User: The target is a DUF402 domain-containing protein from Cohnella.

Target sequence: MENADTRTFTEHAIKYDGTKKSYPCVRLRQSGDELVLLHKVREAFCMKQGDEELCIPAGAYTVAYYWLDRPYNAYYWLNPEGVYLGTYFNLVERTVVTDDAVTFHDMIVDVLAMPDGSYVVLDEEELPSPMPEFEGGSVERHLKALTDSISDTMRYLDRETYRLIASGSIR

Starting minibinder: MDRFDELVENLPLSDEEKARYEAIKAKYPGPEDRKEFREEVYELFSDNRLAELLKDASPEEKQEFRQAYAEFRKGVYAEKAAEQ

The two are predicted to dock like this:
Amino acid sequence: MENADTRTFTEHAIKYDGTKKSYPCVRLRQSGDELVLLHKVREAFCMKQGDEELCIPAGAYTVAYYWLDRPYNAYYWLNPEGVYLGTYFNLVERTVVTDDAVTFHDMIVDVLAMPDGSYVVLDEEELPSPMPEFEGGSVERHLKALTDSISDTMRYLDRETYRLIASGSIR
Amino acid sequence: MDRFDELVENLPLSDEEKARYEAIKAKYPGPEDRKEFREEVYELFSDNRLAELLKDASPEEKQEFRQAYAEFRKGVYAEKAAEQ
Repeated sequence: MENADTRTFTEHAIKYDGTKKSYPCVRLRQSGDELVLLHKVREAFCMKQGDEELCIPAGAYTVAYYWLDRPYNAYYWLNPEGVYLGTYFNLVERTVVTDDAVTFHDMIVDVLAMPDGSYVVLDEEELPSPMPEFEGGSVERHLKALTDSISDTMRYLDRETYRLIASGSIR
Repeated sequence: MDRFDELVENLPLSDEEKARYEAIKAKYPGPEDRKEFREEVYELFSDNRLAELLKDASPEEKQEFRQAYAEFRKGVYAEKAAEQ
């Protein structure tokens, strides 16, 4: 029986400045080049860009998706009743999965996707150089790849997350 | 009809979208058809169309719609997951 409560797993986020943040999670599924983890939000928080705001309550579920072959990952949020709140995409490099951890390198820029299909780009003002020049233009190309496919990606995340709910993997 | 259906009727839909929505309502009028109704309505709004329809809405109106739509999506995907 694979159950969200039976195994710990660690996310290691390497920030662009080199600092490491680590978060305990539960592995829900691993197959091919994809890993899915579960984390329960301990403290409520909000994210804002312009007039857009998303608040995540304590007790929400973060269903985190990692891909070995994509320059991003995704945090899919559900409130405690299983209702979708929004998705946060990190642009990343060098995603590595071991038996008990995933590690990735955060590339500063993120995308916040809202339930109605709209999205906003976060933290562009934190870049140390203009995006076309940052990391040789790779972050700009990766952002475009994400946003060009974001509708299809969100449809997949919706289907897979609710499949995990229905199977009892998310509690 | 639930809150999401009320909100859809107040959206600034094109004439084609209004006709499609009415056709979906006519095809799936009863509670036994609710799953198929939801699936067809969900397909009507794919490809970021809702964001375009809401672009001039107030922040409060956007929040209300997003919450109702999230509840609606839960129903759609819960039924699809049960079929697997």

All structures and binding effects here come from computation rather than measurement.

Can I order R66V in the binder without worrying about losing binding?

Model: No, predicted binding drops sharply. The binder's R66, in helix 5, forms salt bridges with target E52 and D116, hydrogen-bonds to S118 and lies against M114, P115 and D116. Valine has neither the charge nor the reach for this, which probably explains why the mutant cannot be placed reliably on the target.

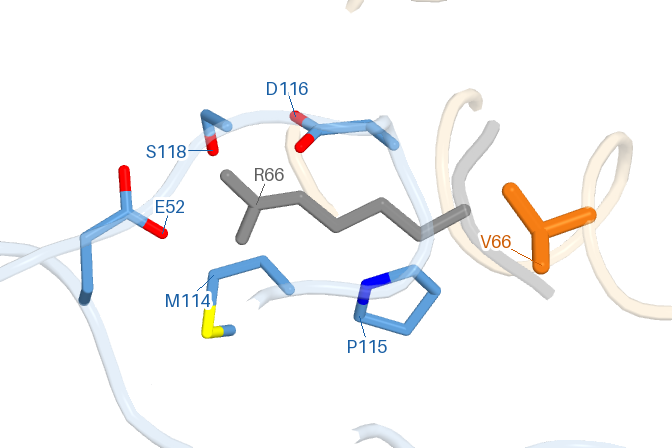
R66V beside target E52, M114, P115, D116 and S118, with the old side chain gray, the new one orange and target residues blue. Here and below, any dashes link polar atoms that lie close in one sampled model; only those that persist from model to model count as bonds in the text.

User: True or false: A51Y strengthens binding to the target.

Model: False; binding is predicted to get much weaker. The binder's A51, in helix 4, rests against target S118. With tyrosine there is no dependable bound structure, suggesting that an aromatic ring cannot fit where the methyl group sits.

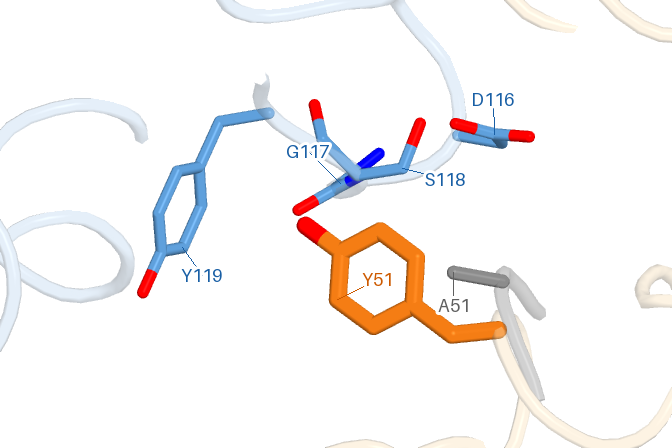
A51Y laid onto the starting design's pose, near target D116, G117, S118 and Y119.

User: Evaluate A51M: better binder, worse binder, or equivalent?

Model: A far worse binder, by prediction. Methionine is more flexible than tyrosine, yet this mutant also lacks a convincing placement. Flexibility apparently does not make up for extra length so close to target S118.

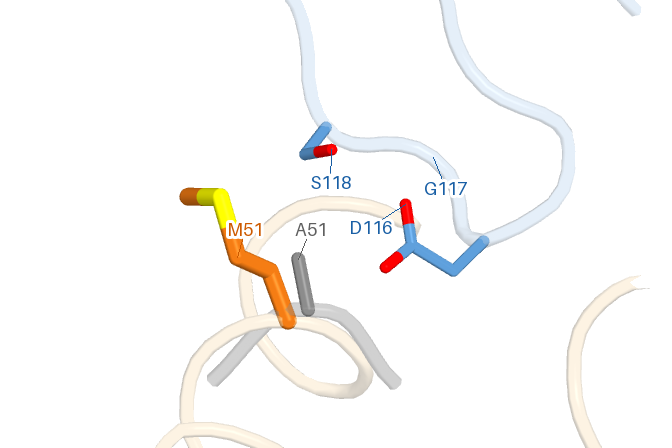
A51M with target D116, G117 and S118.

User: What's the likely effect of A81G?

Model: A loss in predicted binding. The binder's A81, late in helix 5, only grazes target Y162, R163 and A166, yet with glycine the binding mode becomes uncertain. Such faint contacts explain little; glycine may instead loosen the helix that carries most of the interface.

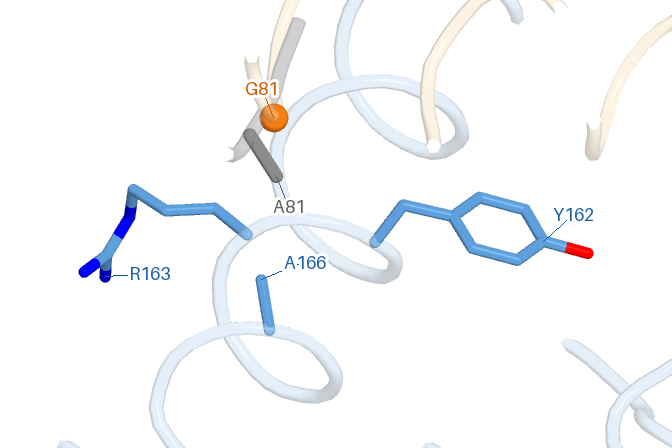
A81G with target Y162, R163 and A166.

User: Is binding lost with R66N?

Model: Yes, computed binding declines steeply, and no reliable complex emerges. Asparagine can form hydrogen bonds, but it is short and neutral, so it cannot replace the salt bridges to target E52 and D116. Together with R66V, this suggests that the position needs length and positive charge.

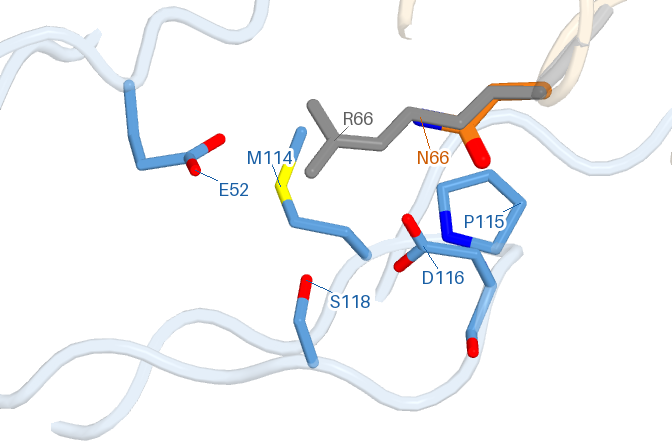
R66N laid onto the starting design's pose, among target E52, M114, P115, D116 and S118.

User: Can I order R73K without putting binding at risk?

Model: Yes, binding is expected to improve greatly. In helix 5, the binder's R73 touches target Y84, hydrogen-bonds to the P115 backbone and forms a salt bridge with D158. Lysine keeps that bridge and settles against D158, without the other contacts in this model. Elsewhere, binder D47 meets target G117 but also approaches the like-charged D158.

The contacts do not readily explain so large a gain, though the slimmer lysine may fit better beside the acid. This mutant becomes the current lead.

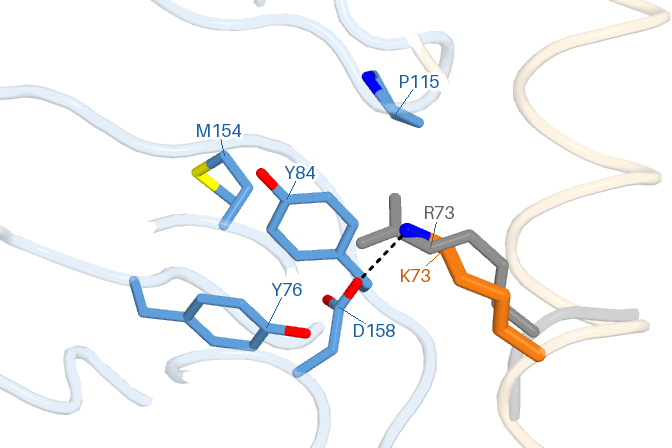
R73K with target Y76, Y84, P115, M154 and D158.

User: True or false: adding A51V to the current lead strengthens binding.

Model: False; predicted binding is essentially unchanged. Binder A51 now contacts target D116 and S118, whereas valine contacts G117 and S118. Binder D47 also stops crowding the negative charge of target D158, with no net benefit. A compact side chain seems tolerated here, but the current lead keeps alanine.

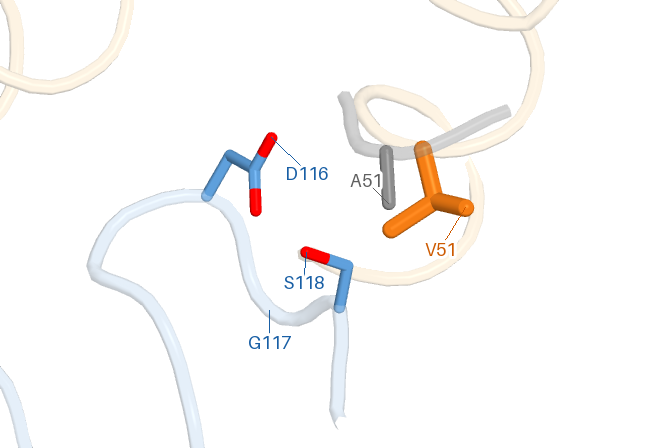
A51V with target D116, G117 and S118.

User: Evaluate A51K: better, worse, or equivalent?

Model: Much worse, according to the prediction. Alanine's close fit against target D116 and S118 gives way to glancing contact with those residues and Y119. The like-charge pairing of binder D47 and target D158 disappears, but that does not rescue the mutant. Despite the nearby acid, lysine is probably too long to sit well here.

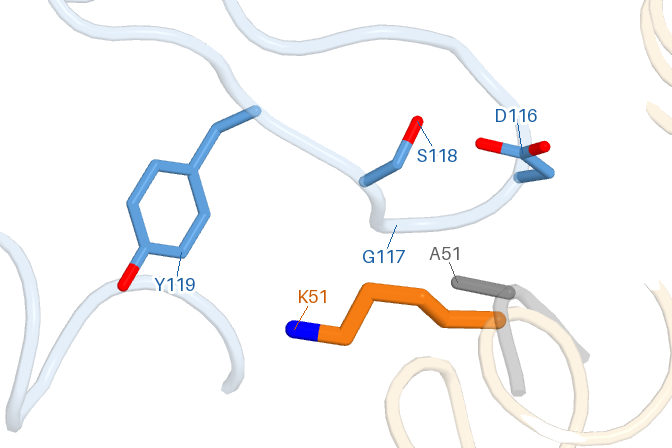
A51K with target D116, G117, S118 and Y119.

User: What should I expect from A78I?

Model: A gain in predicted binding. The binder's A78, in helix 5, makes no consistent contact with the target, while isoleucine reaches target Y162. Covering more of that aromatic side chain with a hydrophobic group plausibly helps. Binder D47 also loses its closeness to target D158, although the same change accompanies A51V without a gain. The current lead is now R73K+A78I.

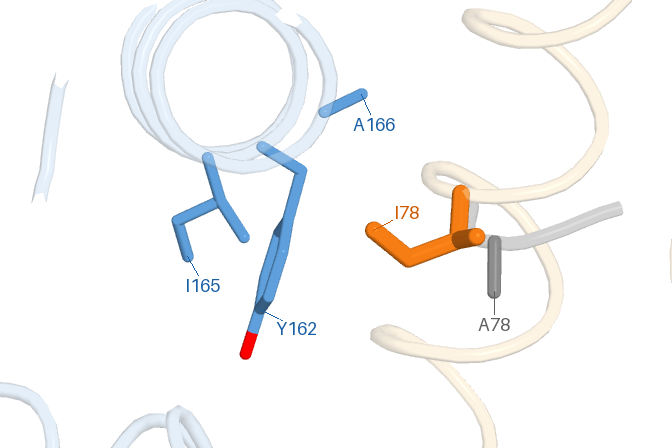
A78I with target Y162, I165 and A166.

User: Is binding lost with A70F?

Model: Yes, modelled binding falls heavily. The binder's A70, in helix 5, lies against target Y84, and the phenylalanine mutant has no trustworthy bound arrangement. Alanine probably lets the helix approach closely, whereas a bulky ring would hold it away.

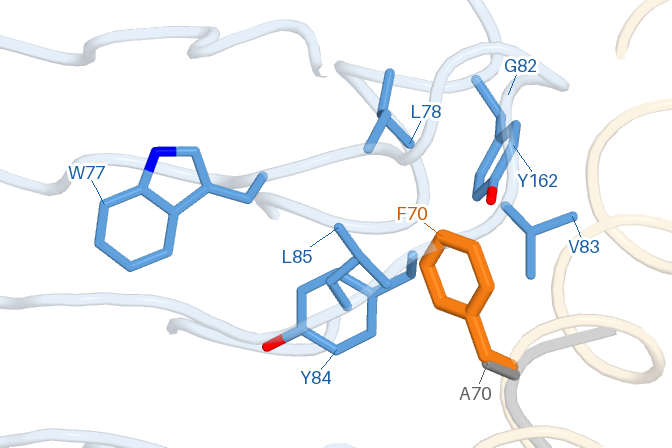
A70F laid onto the current lead's pose, near target residues including G82, V83, Y84 and Y162.

User: Can I order K74V and count on keeping binding?

Model: No, binding is predicted to drop a long way. The binder's K74, in helix 5, hydrogen-bonds to the backbone of target E81 and lies along G82 and Y162. Valine touches V83 and Y162 but loses the hydrogen bond. Binder L50 gains contact with target D116, while binder Y69 and K73 lose their packing against target P115 and D158, respectively. Lysine's long reach to the target loop seems hard to replace.

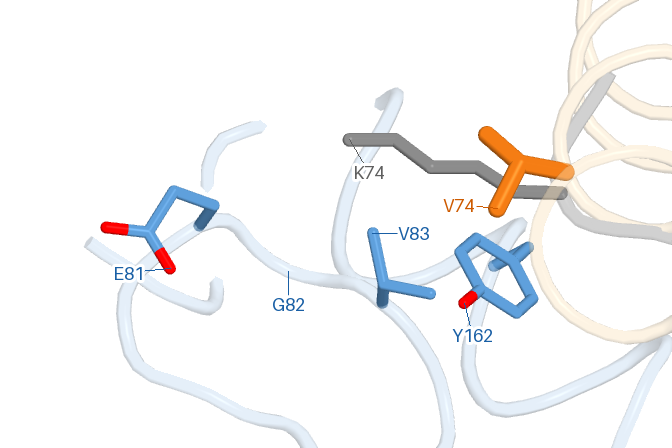
K74V with target E81, G82, V83 and Y162.

User: True or false: Y77Q makes binding stronger.

Model: False; computed binding gets far weaker. The binder's Y77, in helix 5, spreads across D158, R159 and Y162 on a target helix. With glutamine, the binder's position can no longer be predicted with confidence. A flexible amide probably cannot supply the broad, flat packing surface of the ring.

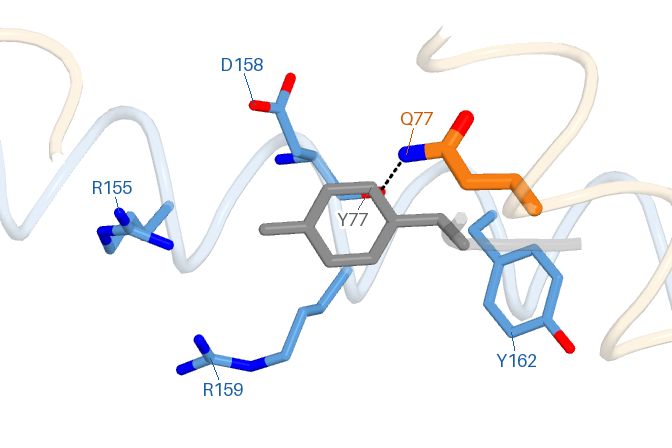
Y77Q with target R155, D158, R159 and Y162.

User: Does K80E make a better binder, a worse one, or an equivalent?

Model: A better binder, as predicted. The binder's K80, in helix 5, has no lasting target contact, whereas glutamate lies against target R159 and forms a salt bridge with it. Reversing the charge likely turns an idle position into a complementary one.

Other contacts shift too: binder L50 replaces L54 against target D116, and target R155 loses its packing with binder Y42 and its salt bridge with binder E43. The current lead becomes R73K+A78I+K80E.

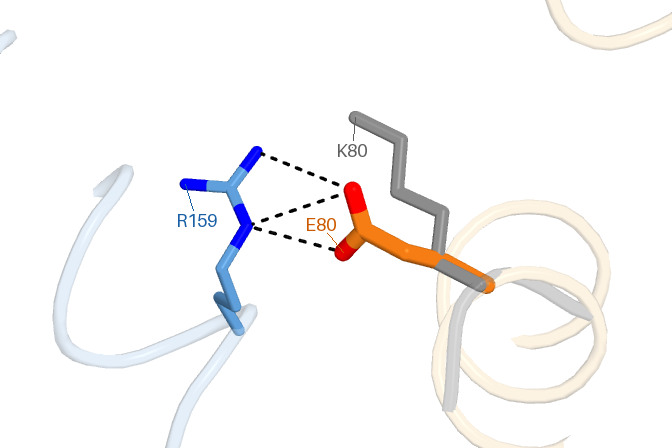
K80E with target R159.

User: What's the likely effect of K74A?

Model: A large loss in expected binding. Alanine still touches target Y162 but gives up G82 and the hydrogen bond to the E81 backbone. Binder Y69 gains contact with target P115, while binder L50 and E80 stop packing against target D116 and R159, respectively. As with valine, touching Y162 appears insufficient without the bond to the loop.

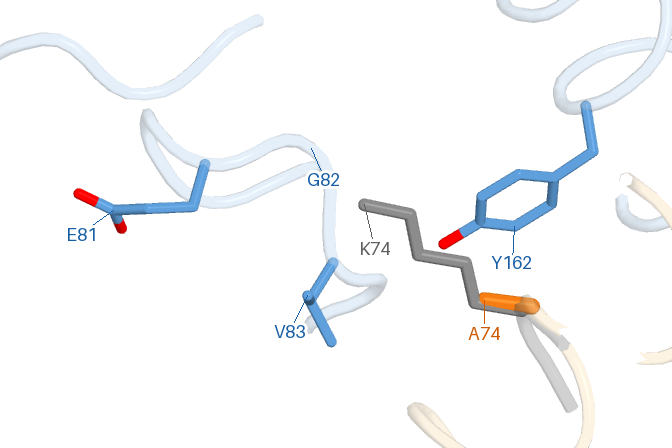
K74A with target E81, G82, V83 and Y162.

User: Is binding lost with A51R?

Model: Yes, predicted binding declines. Arginine keeps alanine's contact with target S118 and adds a hydrogen bond to the G117 backbone, but no longer rests on D116. Its neighbors rearrange: binder D47 replaces N48 against target G117 and hydrogen-bonds to target S151, while binder L54 replaces L50 against target D116. The new bonds may only partly repay the cost of accommodating a long side chain.

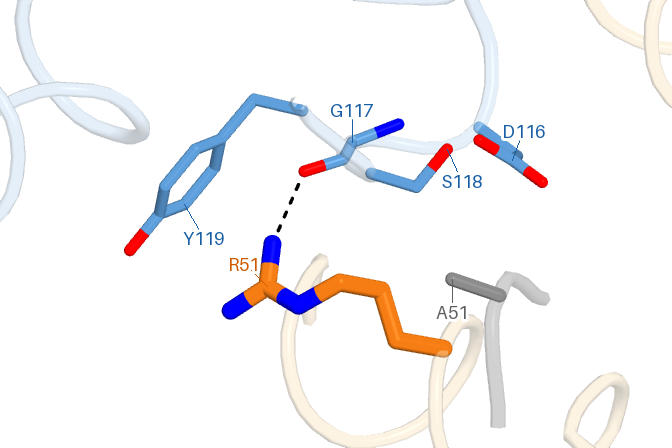
A51R with target D116, G117, S118 and Y119.

User: Can I order Y42R without worrying about binding?

Model: No, modelled binding drops severely. In the current lead, Y42 in helix 3 only brushes target D158. Arginine might be expected to pair with that acid, but it ends up near target R159, where repulsion is a likely penalty. Binder K73 also loses a hydrogen bond that it makes to the target's P115 backbone in the current lead. Binder N48 and A51 lose contact with target G117 and D116, respectively, although binder L54 picks up D116.

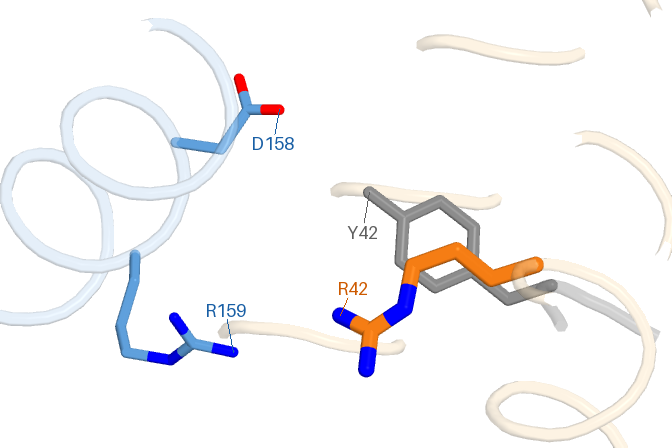
Y42R with target D158 and R159.

User: True or false: D47Q strengthens binding to the target.

Model: False; binding is predicted to weaken. The binder's D47, in a loop, makes only marginal contact with target R155. Glutamine moves against target G117, which binder N48 no longer touches. Binder L54 replaces L50 at target D116, and binder K73 loses its hydrogen bond to the target's P115 backbone. The new contact seems to cost more than it brings, so D47 stays.

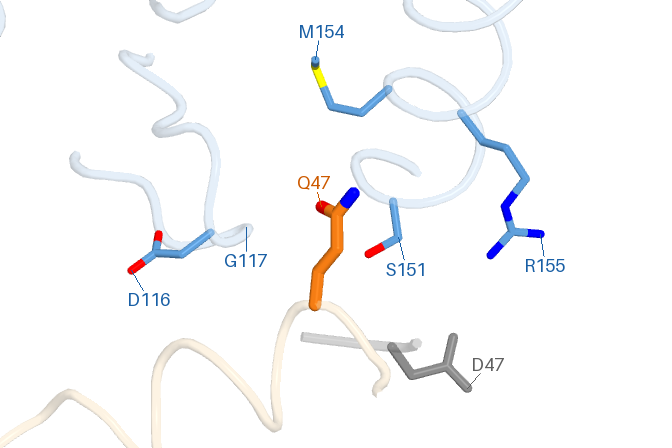
D47Q with target D116, G117, S151, M154 and R155.

User: Which design comes out best overall?

Model: R73K+A78I+K80E, which has a confidently modelled interface and is predicted to bind far better than the starting design.

Its sequence: MDRFDELVENLPLSDEEKARYEAIKAKYPGPEDRKEFREEVYELFSDNRLAELLKDASPEEKQEFRQAYAEFKKGVYIEEAAEQ

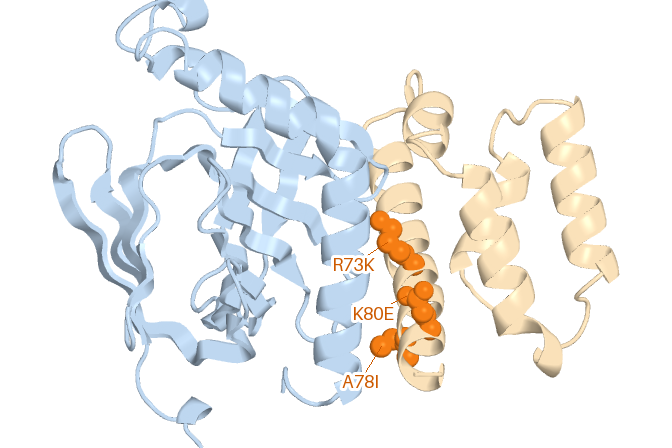
The whole final complex, with the target pale blue, the binder pale orange and the side chains that differ from the start as orange spheres.

User: What does this target want from a binder?

Model: The predictions favor an interface carried mainly by binder helix 5, with charges matched to their local partners. They favor arginine at 66 for target E52 and D116, lysine over arginine at 73 for target D158, lysine at 74 to reach the target's E81 backbone, and glutamate at 80 for target R159. Around target Y162, they prefer substantial packing from binder tyrosine at 77 and isoleucine at 78.

Where the binder already sits close, they favor small side chains: alanine at 70 against target Y84, and alanine or valine at 51 against target S118. They argue against long or bulky residues at those sites, short neutral replacements at 66 or 74, and glutamine in place of the ring at 77. Even the edges of the interface matter, since arginine at binder position 42, glutamine at 47 and glycine at 81 all reduce predicted binding.